Side-chain substitutions in a minibinder against trans-aconitate 2-methyltransferase

The target was trans-aconitate 2-methyltransferase from the Klebsiella/Raoultella group.

Target sequence: MRHVAQELGHPESGRHPLPTAREYYDILTASGCEVDIWRTTYYHQLDSHQAIIDWLQSTGLRPYLQRLDDSQRDAFLSRYLVLLQEHYPLQCNEKVLLLFPRLFIVARRRAAG

Starting binder sequence: GLKKPIYPKGLKAVEVDEEETKELIEIIKERLGFKRLKILSTVQLVDEDGNLLLIIIVFEDEDGDITIAIEDKSENYERLMDIIEQ

Predicted complex (target, then binder):
Amino acid sequence: MRHVAQELGHPESGRHPLPTAREYYDILTASGCEVDIWRTTYYHQLDSHQAIIDWLQSTGLRPYLQRLDDSQRDAFLSRYLVLLQEHYPLQCNEKVLLLFPRLFIVARRRAAG
Amino acid sequence: GLKKPIYPKGLKAVEVDEEETKELIEIIKERLGFKRLKILSTVQLVDEDGNLLLIIIVFEDEDGDITIAIEDKSENYERLMDIIEQ
């Protein structure tokens, strides 16, 4: 288990990309595991595009927001809201569907004895 | 002293969110067809921005095999942040 965690540590050039599914497979099978990988994409129903921003404000948006004064923050969030509206059109009932792909990996080392 | 990374570089362990962990456990039980897992450890890893990227559970399954389950959530955040950087 410690070796698996260390093998998942990749060099970075900016953001810290995690392995692709194929890279997970190669890393974990090299550690002697049998590997099962699947992806499930959920369509998360939200009341509005603002709900996406509310979810992200304390996490992914924090580095963008923490250096801004109140006026700059309002301008940034207003611009981001417009971009979200362009990328996630309202459904007929005026809800927003946010795609939520989740990658799952199970790696088993069979007991030899 | 400073421990060598056990986790992917640039990720930090955080306080485990019990609800997210329970959901992952149920998903794994359904996939494997088991009613019980003996949880040995649970780790949640965030990036430098605080985005939850990985949930890792080590457990003993009903056949006695030591197993690791990983949920990688990174695609969600990457897509949303890419919109900012267009």
């Amino acid at each position: 288990m410690r070796h698996v965690a260390q093998e998942l540590g990749h060099p970075e050039s900016g953001r810290h990309p995690l392995p692709t599914a194929r890279e997970y497979y190669d890393i974990l099978t090299a550690s002697g595991c049998e590997v099962d990988i699947w992806r499930t994409t959920y369509y998360h129903q939200l009341d509005s595009h603002q709900a996406i921003i509310d979810w992200l404000q304390s996490t992914g948006l924090r580095p963008y927001l923490q250096r801004l004064d109140d006026s700059q923050r309002d301008a940034f969030l207003s611009r981001y809201l417009v971009l979200l509206q362009e990328h996630y059109p309202l459904q007929c009932n005026e809800k927003v569907l946010l795609l939520f792909p989740r990658l799952f990996i199970v790696a088993r080392r069979r007991a030899a004895g | 002293g400073l421990k060598k990374p056990i986790y992917p570089k640039g990720l930090k362990a955080v306080e485990v969110d019990e609800e997210e962990t329970k959901e992952l456990i149920e998903i794994i039980k359904e996939r494997l067809g088991f009613k019980r897992l003996k949880i040995l450890s649970t780790v949640q890893l965030v990036d430098e921005d605080g985005n939850l990227l990985l949930i890792i559970i080590v457990f003993e399954d009903e056949d006695g095999d030591i197993t690791i389950a990983i949920e990688d959530k990174s695609e969600n955040y990457e897509r949303l942040m890419d919109i900012i950087e267009q």

Nothing was tested at the bench, so every structure and every effect on binding is a model's prediction.

The first variant was D49Y+E71A+I84A. Binder Asp49, in a loop, lay against target Pro63; Glu71, on strand 3, paired with target Arg102 and touched Phe104; and Ile84, in helix 2, met target Tyr64, Phe76 and Tyr80. The set appeared inconsequential for predicted binding, and the starting design remained the current lead. Tyr49 reached target Arg15, Gly60 and Tyr64, while Ala71 kept only Phe104 and Ala84 only Tyr80. Either the lost contacts were worth little or the tyrosine offset them.

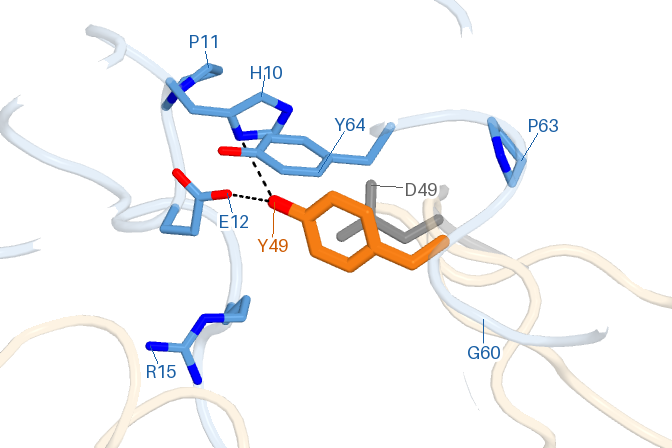
D49Y near target Arg15, Gly60, Pro63 and Tyr64, with the old side chain gray, the new one orange and target residues blue. Dashes in these pictures mark polar contacts in a single prediction; the text follows the consensus of the predictions, so the two can differ.

Next came D72G+Y77H+I84V. Besides Ile84, it altered binder Asp72, which hydrogen-bonded to target Tyr24 and touched Leu18 and Leu103, and binder Tyr77, which rested on target Trp55 and Leu56. Following these substitutions, the complex showed impaired predicted binding, and they were dropped. Val84 kept its aromatic partners, but Gly72 retained only a backbone bond to target Leu103 and His77 had no stable contact. Binder Ile70 and Met81 also lost target Ile105 and Leu56, respectively. Thinner packing around positions 72 and 77 was the likeliest cause.

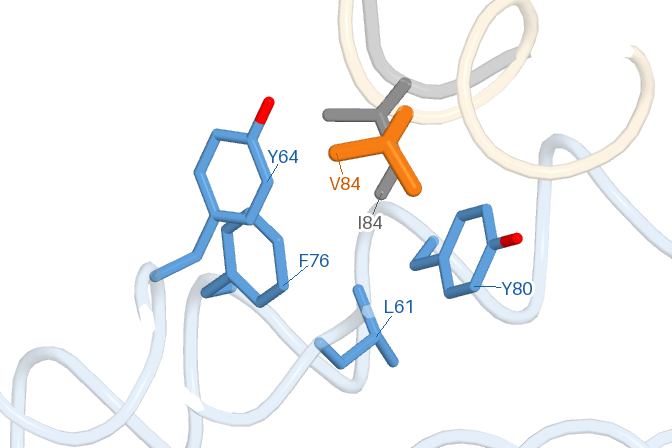
I84V among target Leu61, Tyr64, Phe76 and Tyr80.

In L24V+M81Y, binder Leu24 of helix 1 had touched target Phe104, and Met81 of helix 2 had touched target Leu56 and Gly60. Introduced into this binder, the pair had no predicted effect on binding and was not kept. The shorter Val24 only grazed target Arg102, while Tyr81 hydrogen-bonded to the backbone of target Gly60. A polar gain may have balanced the loss of hydrophobic contact.

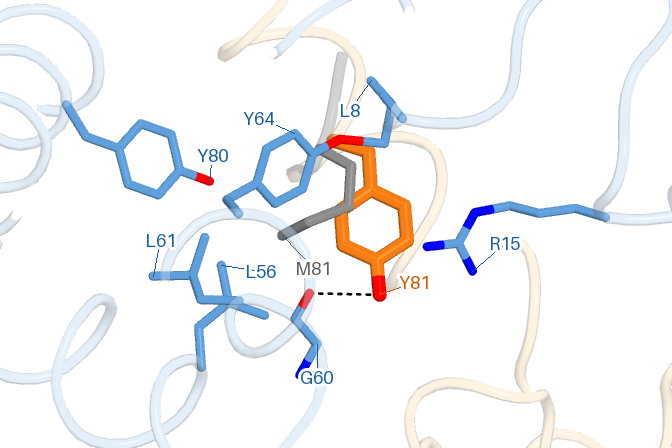
M81Y near target Leu56, Gly60 and Tyr64.

Y7R+R79K changed two peripheral binder residues: Tyr7 brushed target Ala5, and Arg79 brushed target Tyr88, Leu99 and Pro101. The pair seemed not to matter for modelled binding and was set aside. Arg7 found no lasting partner, and Lys79, still positive, only skimmed target Tyr88. Neither position seemed to have much to lose.

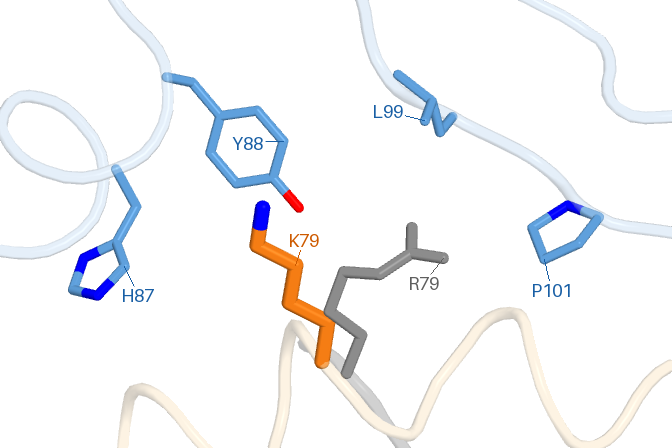
R79K near target Tyr88, Leu99 and Pro101.

D49Y+T67N+I84A revisited binder Asp49 and Ile84 and added Thr67, a strand 3 residue lying against target Arg108. Carrying these substitutions, the binder was predicted to be no different from the current lead, which stayed. Asn67 kept its partner, Tyr49 met target Gly60 and Tyr64, and Ala84 again held only Tyr80. Binder Arg31 lost its salt bridge to target Asp36, while binder Leu32 gained Asp36 and Trp38, suggesting that helix 1 could trade contacts at little cost.

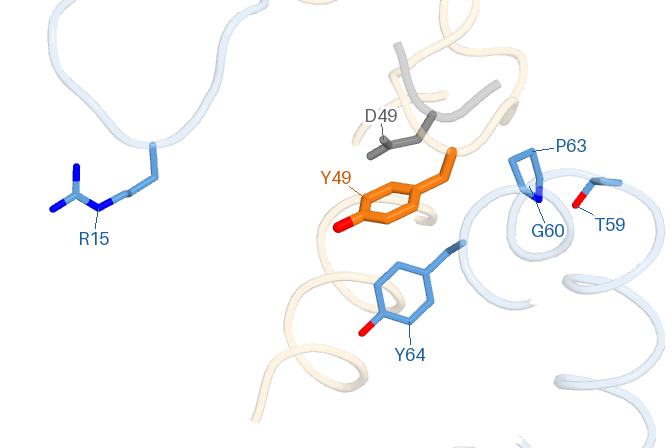
D49Y near target Gly60, Pro63 and Tyr64.

I6V+G50M lay in the binder's loops, where Ile6 touched target Arg2 and Ala5, and Gly50 just reached target Thr59. Per the model, the pair probably did not alter affinity, and it was not adopted. Val6 lost steady contact, and Met50 only skirted target Ser58, Thr59 and Arg62. A long hydrophobic side chain usually needs burial to pay off, and this one apparently found little.

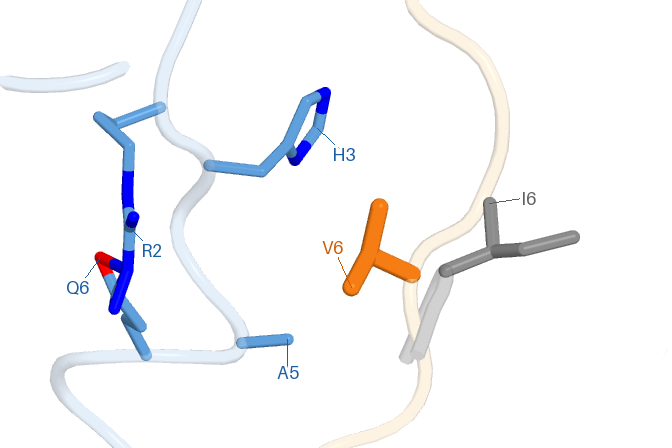
I6V near target Arg2 and Ala5.

E48Q+D49E+Q86E involved binder Glu48, which had no steady partner, Asp49, beside target Pro63, and Gln86, which hydrogen-bonded to target His87. These substitutions appeared neutral in the prediction and were left behind. Gln48 brushed target Arg62, while Glu49 and Glu86 preserved the old contacts, as might be expected of exchanges between similar polar residues.

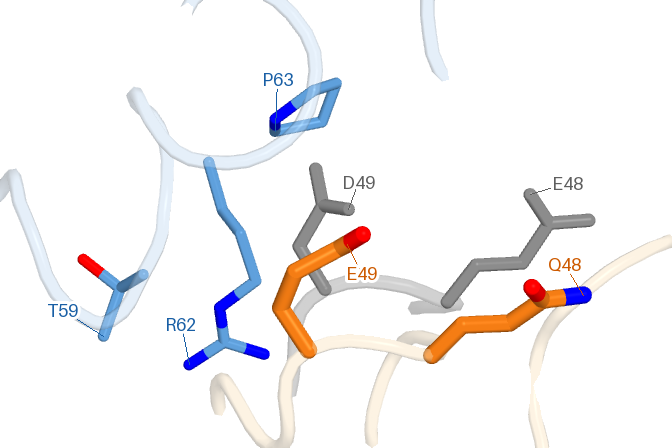
D49E and E48Q near target Thr59, Arg62 and Pro63, with the old binder laid onto the new pose.

I6D+G50A returned to binder Ile6, against target Arg2 and Ala5, and Gly50, near target Thr59. Following the change, the complex showed unchanged predicted binding, and the current lead stood. Asp6 formed no stable contact, even with target Arg2, and Ala50 only grazed Arg62. As with valine, losing the Ile6 contacts seemed to cost little.

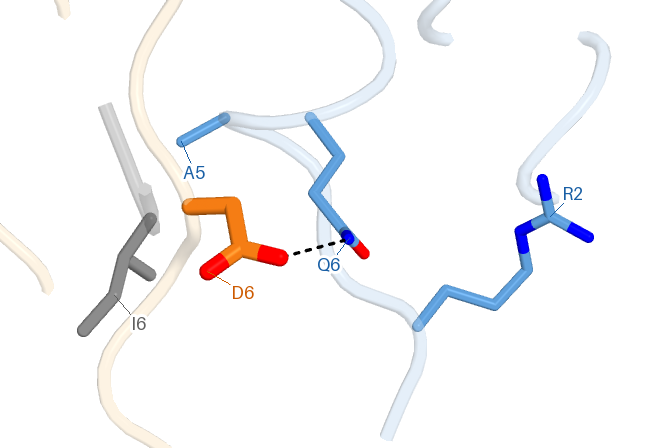
I6D near target Arg2, Ala5 and Gln6.

In D47E+E85H, binder Asp47 had lightly touched target Arg15, and Glu85 had lightly touched target Arg15 and Tyr64. Once introduced, the pair had no computed effect on binding and was not retained. Yet the longer Glu47 made a salt bridge with Arg15, and His85 leaned on Tyr64 and hydrogen-bonded to it. Such polar bonds may only repay the cost of displacing water.

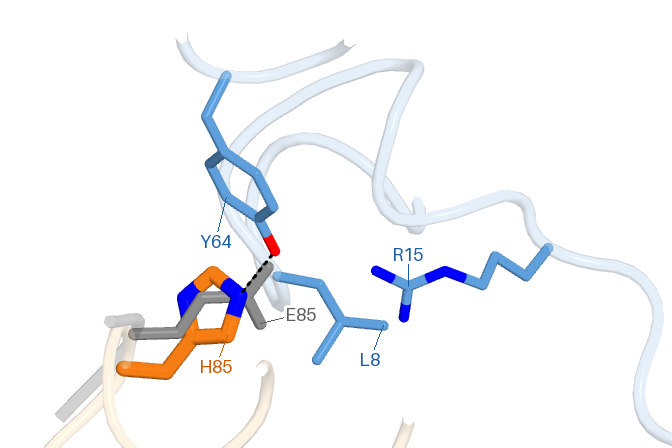
E85H near target Leu8, Arg15 and Tyr64.

P8E+E71M replaced binder Pro8, which sat against target Leu8 and Leu18, and Glu71, the partner of target Arg102 and Phe104. This seemed to make no difference to predicted binding, so nothing was carried forward. Glu8 lost both leucines, and Met71 lay along Arg102 and Phe104 without an ion pair. Together with the earlier Ala71, this suggested that the salt bridge was dispensable.

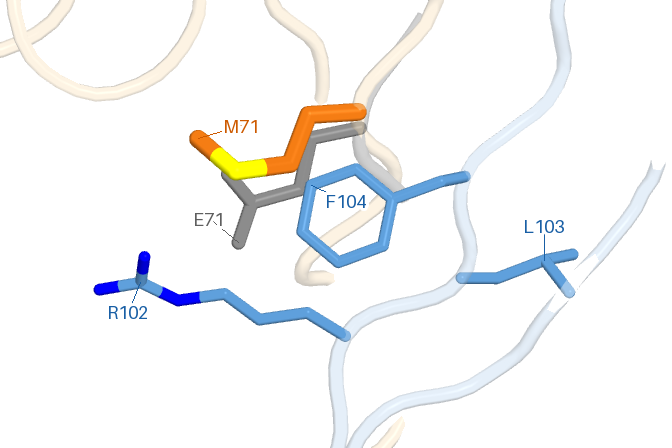
E71M beside target Arg102, Leu103 and Phe104.

D49N+I83L altered binder Asp49, on target Pro63, and Ile83 of helix 2, which met target Tyr80, Leu83 and His87. With this pair, the binder was predicted to be about as strong as the current lead, which was retained. Asn49 stayed on Pro63, and the new leucine kept Tyr80 and His87 while exchanging target Leu83 for Leu84. That patch apparently accepted either branched hydrophobic shape.

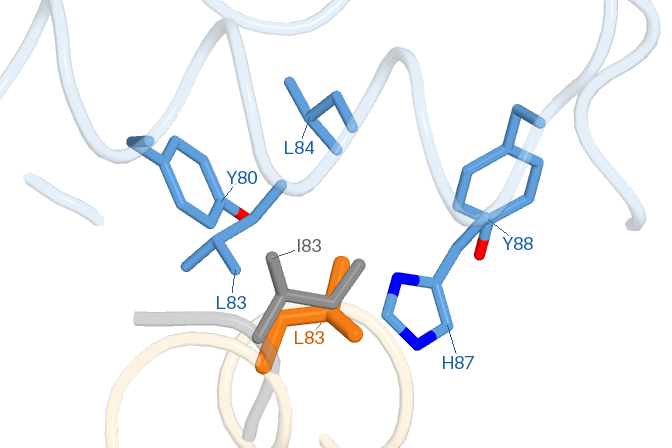
I83L among target Tyr80, Leu83, Leu84 and His87.

K9A+D49S+A69L combined another change at binder Asp49 with changes at Lys9, which brushed target Gly9 and His16, and Ala69, which brushed target Ile105 and Val106. Per the model, affinity was probably unaltered, and the variant was set aside. Ser49 kept target Pro63, and Ala9 and Leu69 remained marginal. The added bulk at position 69 apparently found no pocket to fill.

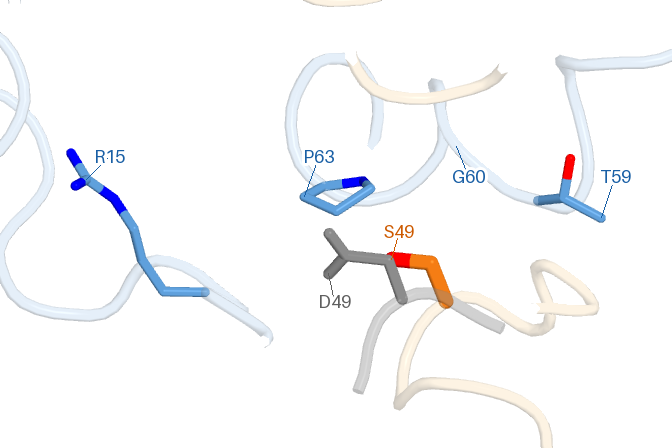
D49S near target Thr59, Gly60 and Pro63.

In D65S+D72Y+E75D, binder Asp65 had formed a salt bridge with target Arg110 and a hydrogen bond to the backbone of Ala111. Binder Asp72 had bonded to target Tyr24, and Glu75 had paired with target Arg39 and touched Pro101. The set appeared detrimental to predicted binding and was rejected. Ser65 traded Arg110 for Arg108, and Asp75 kept Arg39 but lost Pro101. Tyr72 reached target Ile105 and the backbone of Pro19 but lost the hydrogen bond to Tyr24, and binder Ile70 slipped off Ile105. The Gly72 variant had shared those last two losses, hinting that Asp72 helped seat strand 3, although it was never changed alone.

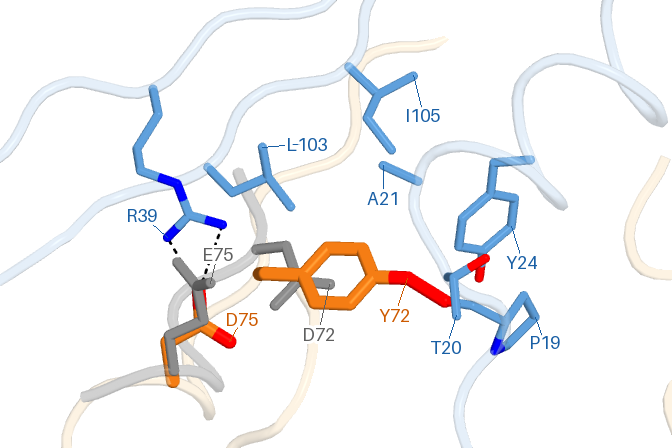
D72Y and E75D near target Pro19, Tyr24, Arg39, Leu103 and Ile105.

D49I+I66E+E85D changed binder Asp49, on target Pro63; Ile66, whose backbone bonded to target Arg109; and Glu85, loosely beside target Arg15 and Tyr64. Following these substitutions, modelled binding was unchanged, and the current lead stayed. Ile49 shifted to Tyr64, Glu66 lost the backbone bond, and Asp85 had no steady contact. The pairing at this end of strand 3 could apparently loosen without much penalty.

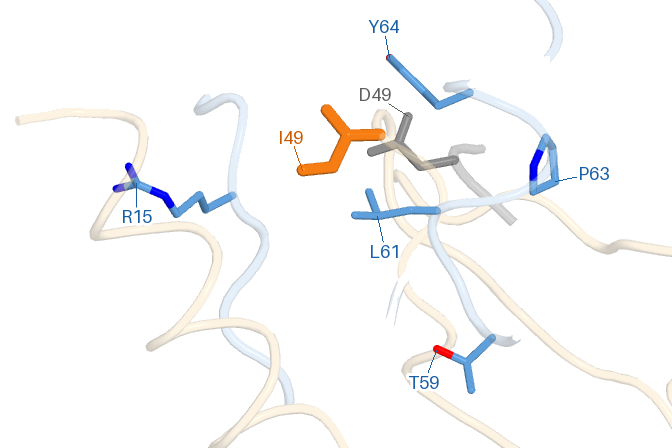
D49I near target Pro63 and Tyr64.

D49P+D65N+N76T involved binder Asp49, on target Pro63; Asp65, bound to target Arg110 and Ala111; and Asn76 of helix 2, against target Phe100. Introduced together, they improved predicted binding, and this variant became the current lead. Pro49 kept Pro63, added target Thr59 and made a backbone hydrogen bond to Arg62. Thr76 touched target Trp55 as well as Phe100, while Asn65 gave up the old contacts and lay against Arg108. Proline may have stiffened the loop, and threonine's methyl group may have suited the aromatic surface, but no substitution could be credited separately.

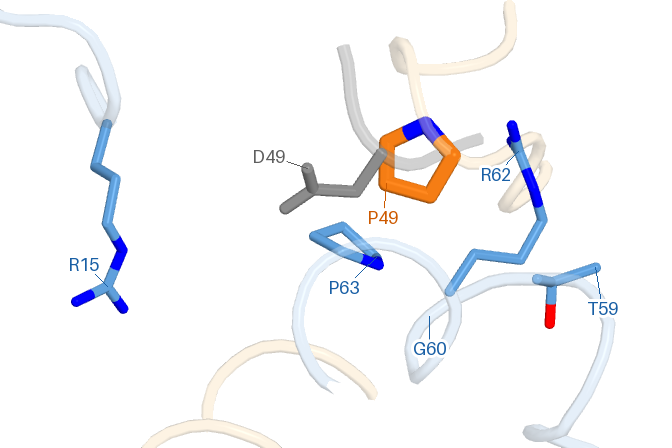
D49P near target Thr59, Arg62 and Pro63.

E48Y+E75K was made on this new lead, where binder Glu48 grazed target Arg62 and Pro63, and Glu75 paired with target Arg39 and touched Pro101. The pair seemed not to matter for predicted binding and was not kept. Tyr48 settled against Pro63, and Lys75 kept Pro101 but lost the salt bridge. Either that bridge was weak or other contacts compensated, including new ones from binder Leu2 and Pro5 to target Phe76, Pro63 and Tyr64.

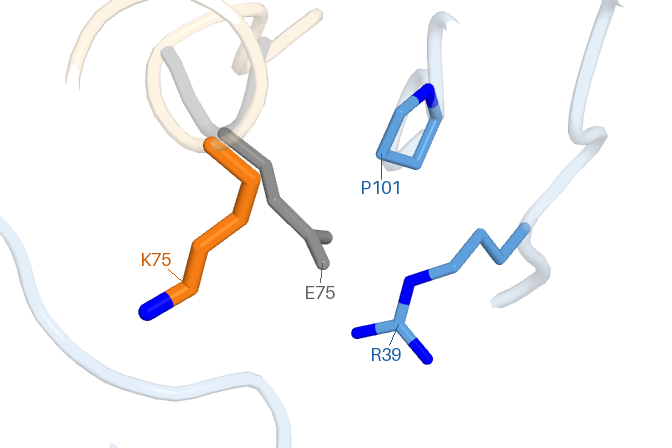
E75K near target Arg39 and Pro101.

P5F+I84A replaced binder Pro5, a loop residue without a stable partner, and Ile84, against target Tyr64, Phe76 and Tyr80. Carrying both, the binder was predicted to be stronger than the current lead and took its place. Phe5 only brushed target Ala5, and Ala84 kept Tyr64 and Tyr80. Binder Thr76 gained a hydrogen bond to the backbone of target Leu99, while binder Gln86 lost its bond to His87. These contacts did not clearly explain the gain. I84A had appeared in two neutral variants, so any benefit from it probably depended on the accompanying substitutions.

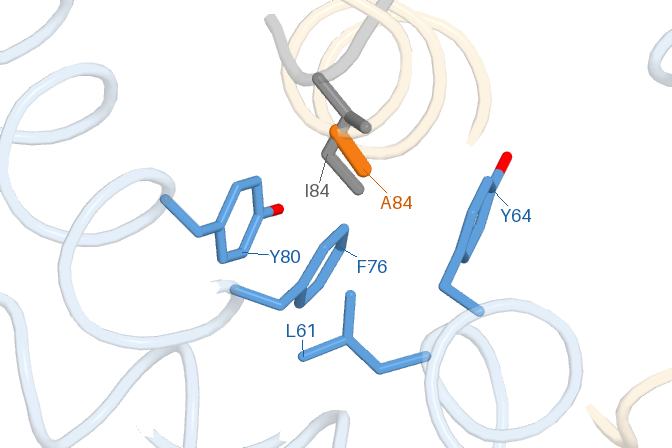
I84A among target Leu61, Tyr64, Phe76 and Tyr80.

The best design overall therefore carried P5F+D49P+D65N+N76T+I84A. It was predicted to bind far better than the starting design, with a confidently modelled interface.

Final binder sequence: GLKKFIYPKGLKAVEVDEEETKELIEIIKERLGFKRLKILSTVQLVDEPGNLLLIIIVFEDEDGNITIAIEDKSETYERLMDIAEQ

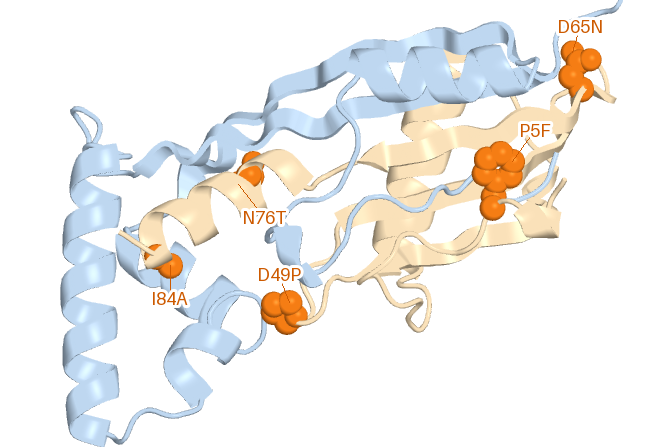
The whole final complex, with the target pale blue, the binder pale orange and the side chains that differ from the start as orange spheres.

Taken together, the predictions favored a binder strand paired through backbone bonds at positions 68, 70 and 72 with target Ala107, Ile105 and Leu103. They favored keeping Ile70 against target Ile105 and Asp72 bonded to target Tyr24. Alongside, helix 1 laid hydrophobic residues 24, 27, 28 and 32 over target Trp38, Phe104 and Val106.

On helix 2, the favored arrangement placed Tyr77 and Leu80 against target Trp55 and Leu56, threonine at 76 by target Phe100, and isoleucine or leucine at 83 by target Tyr80 and His87. Alanine sufficed at 84. The loop facing target Pro63 tolerated many side chains at position 49, with proline present in the best designs.

The changes to avoid were those in the variants predicted to bind worse, above all glycine or tyrosine at 72 and possibly histidine at 77, though none was tested alone. Salt bridges from binder positions 47, 65, 71 and 75 appeared negotiable, so the predictions gave more reason to protect the central strand pairing and hydrophobic packing than to add charged pairs.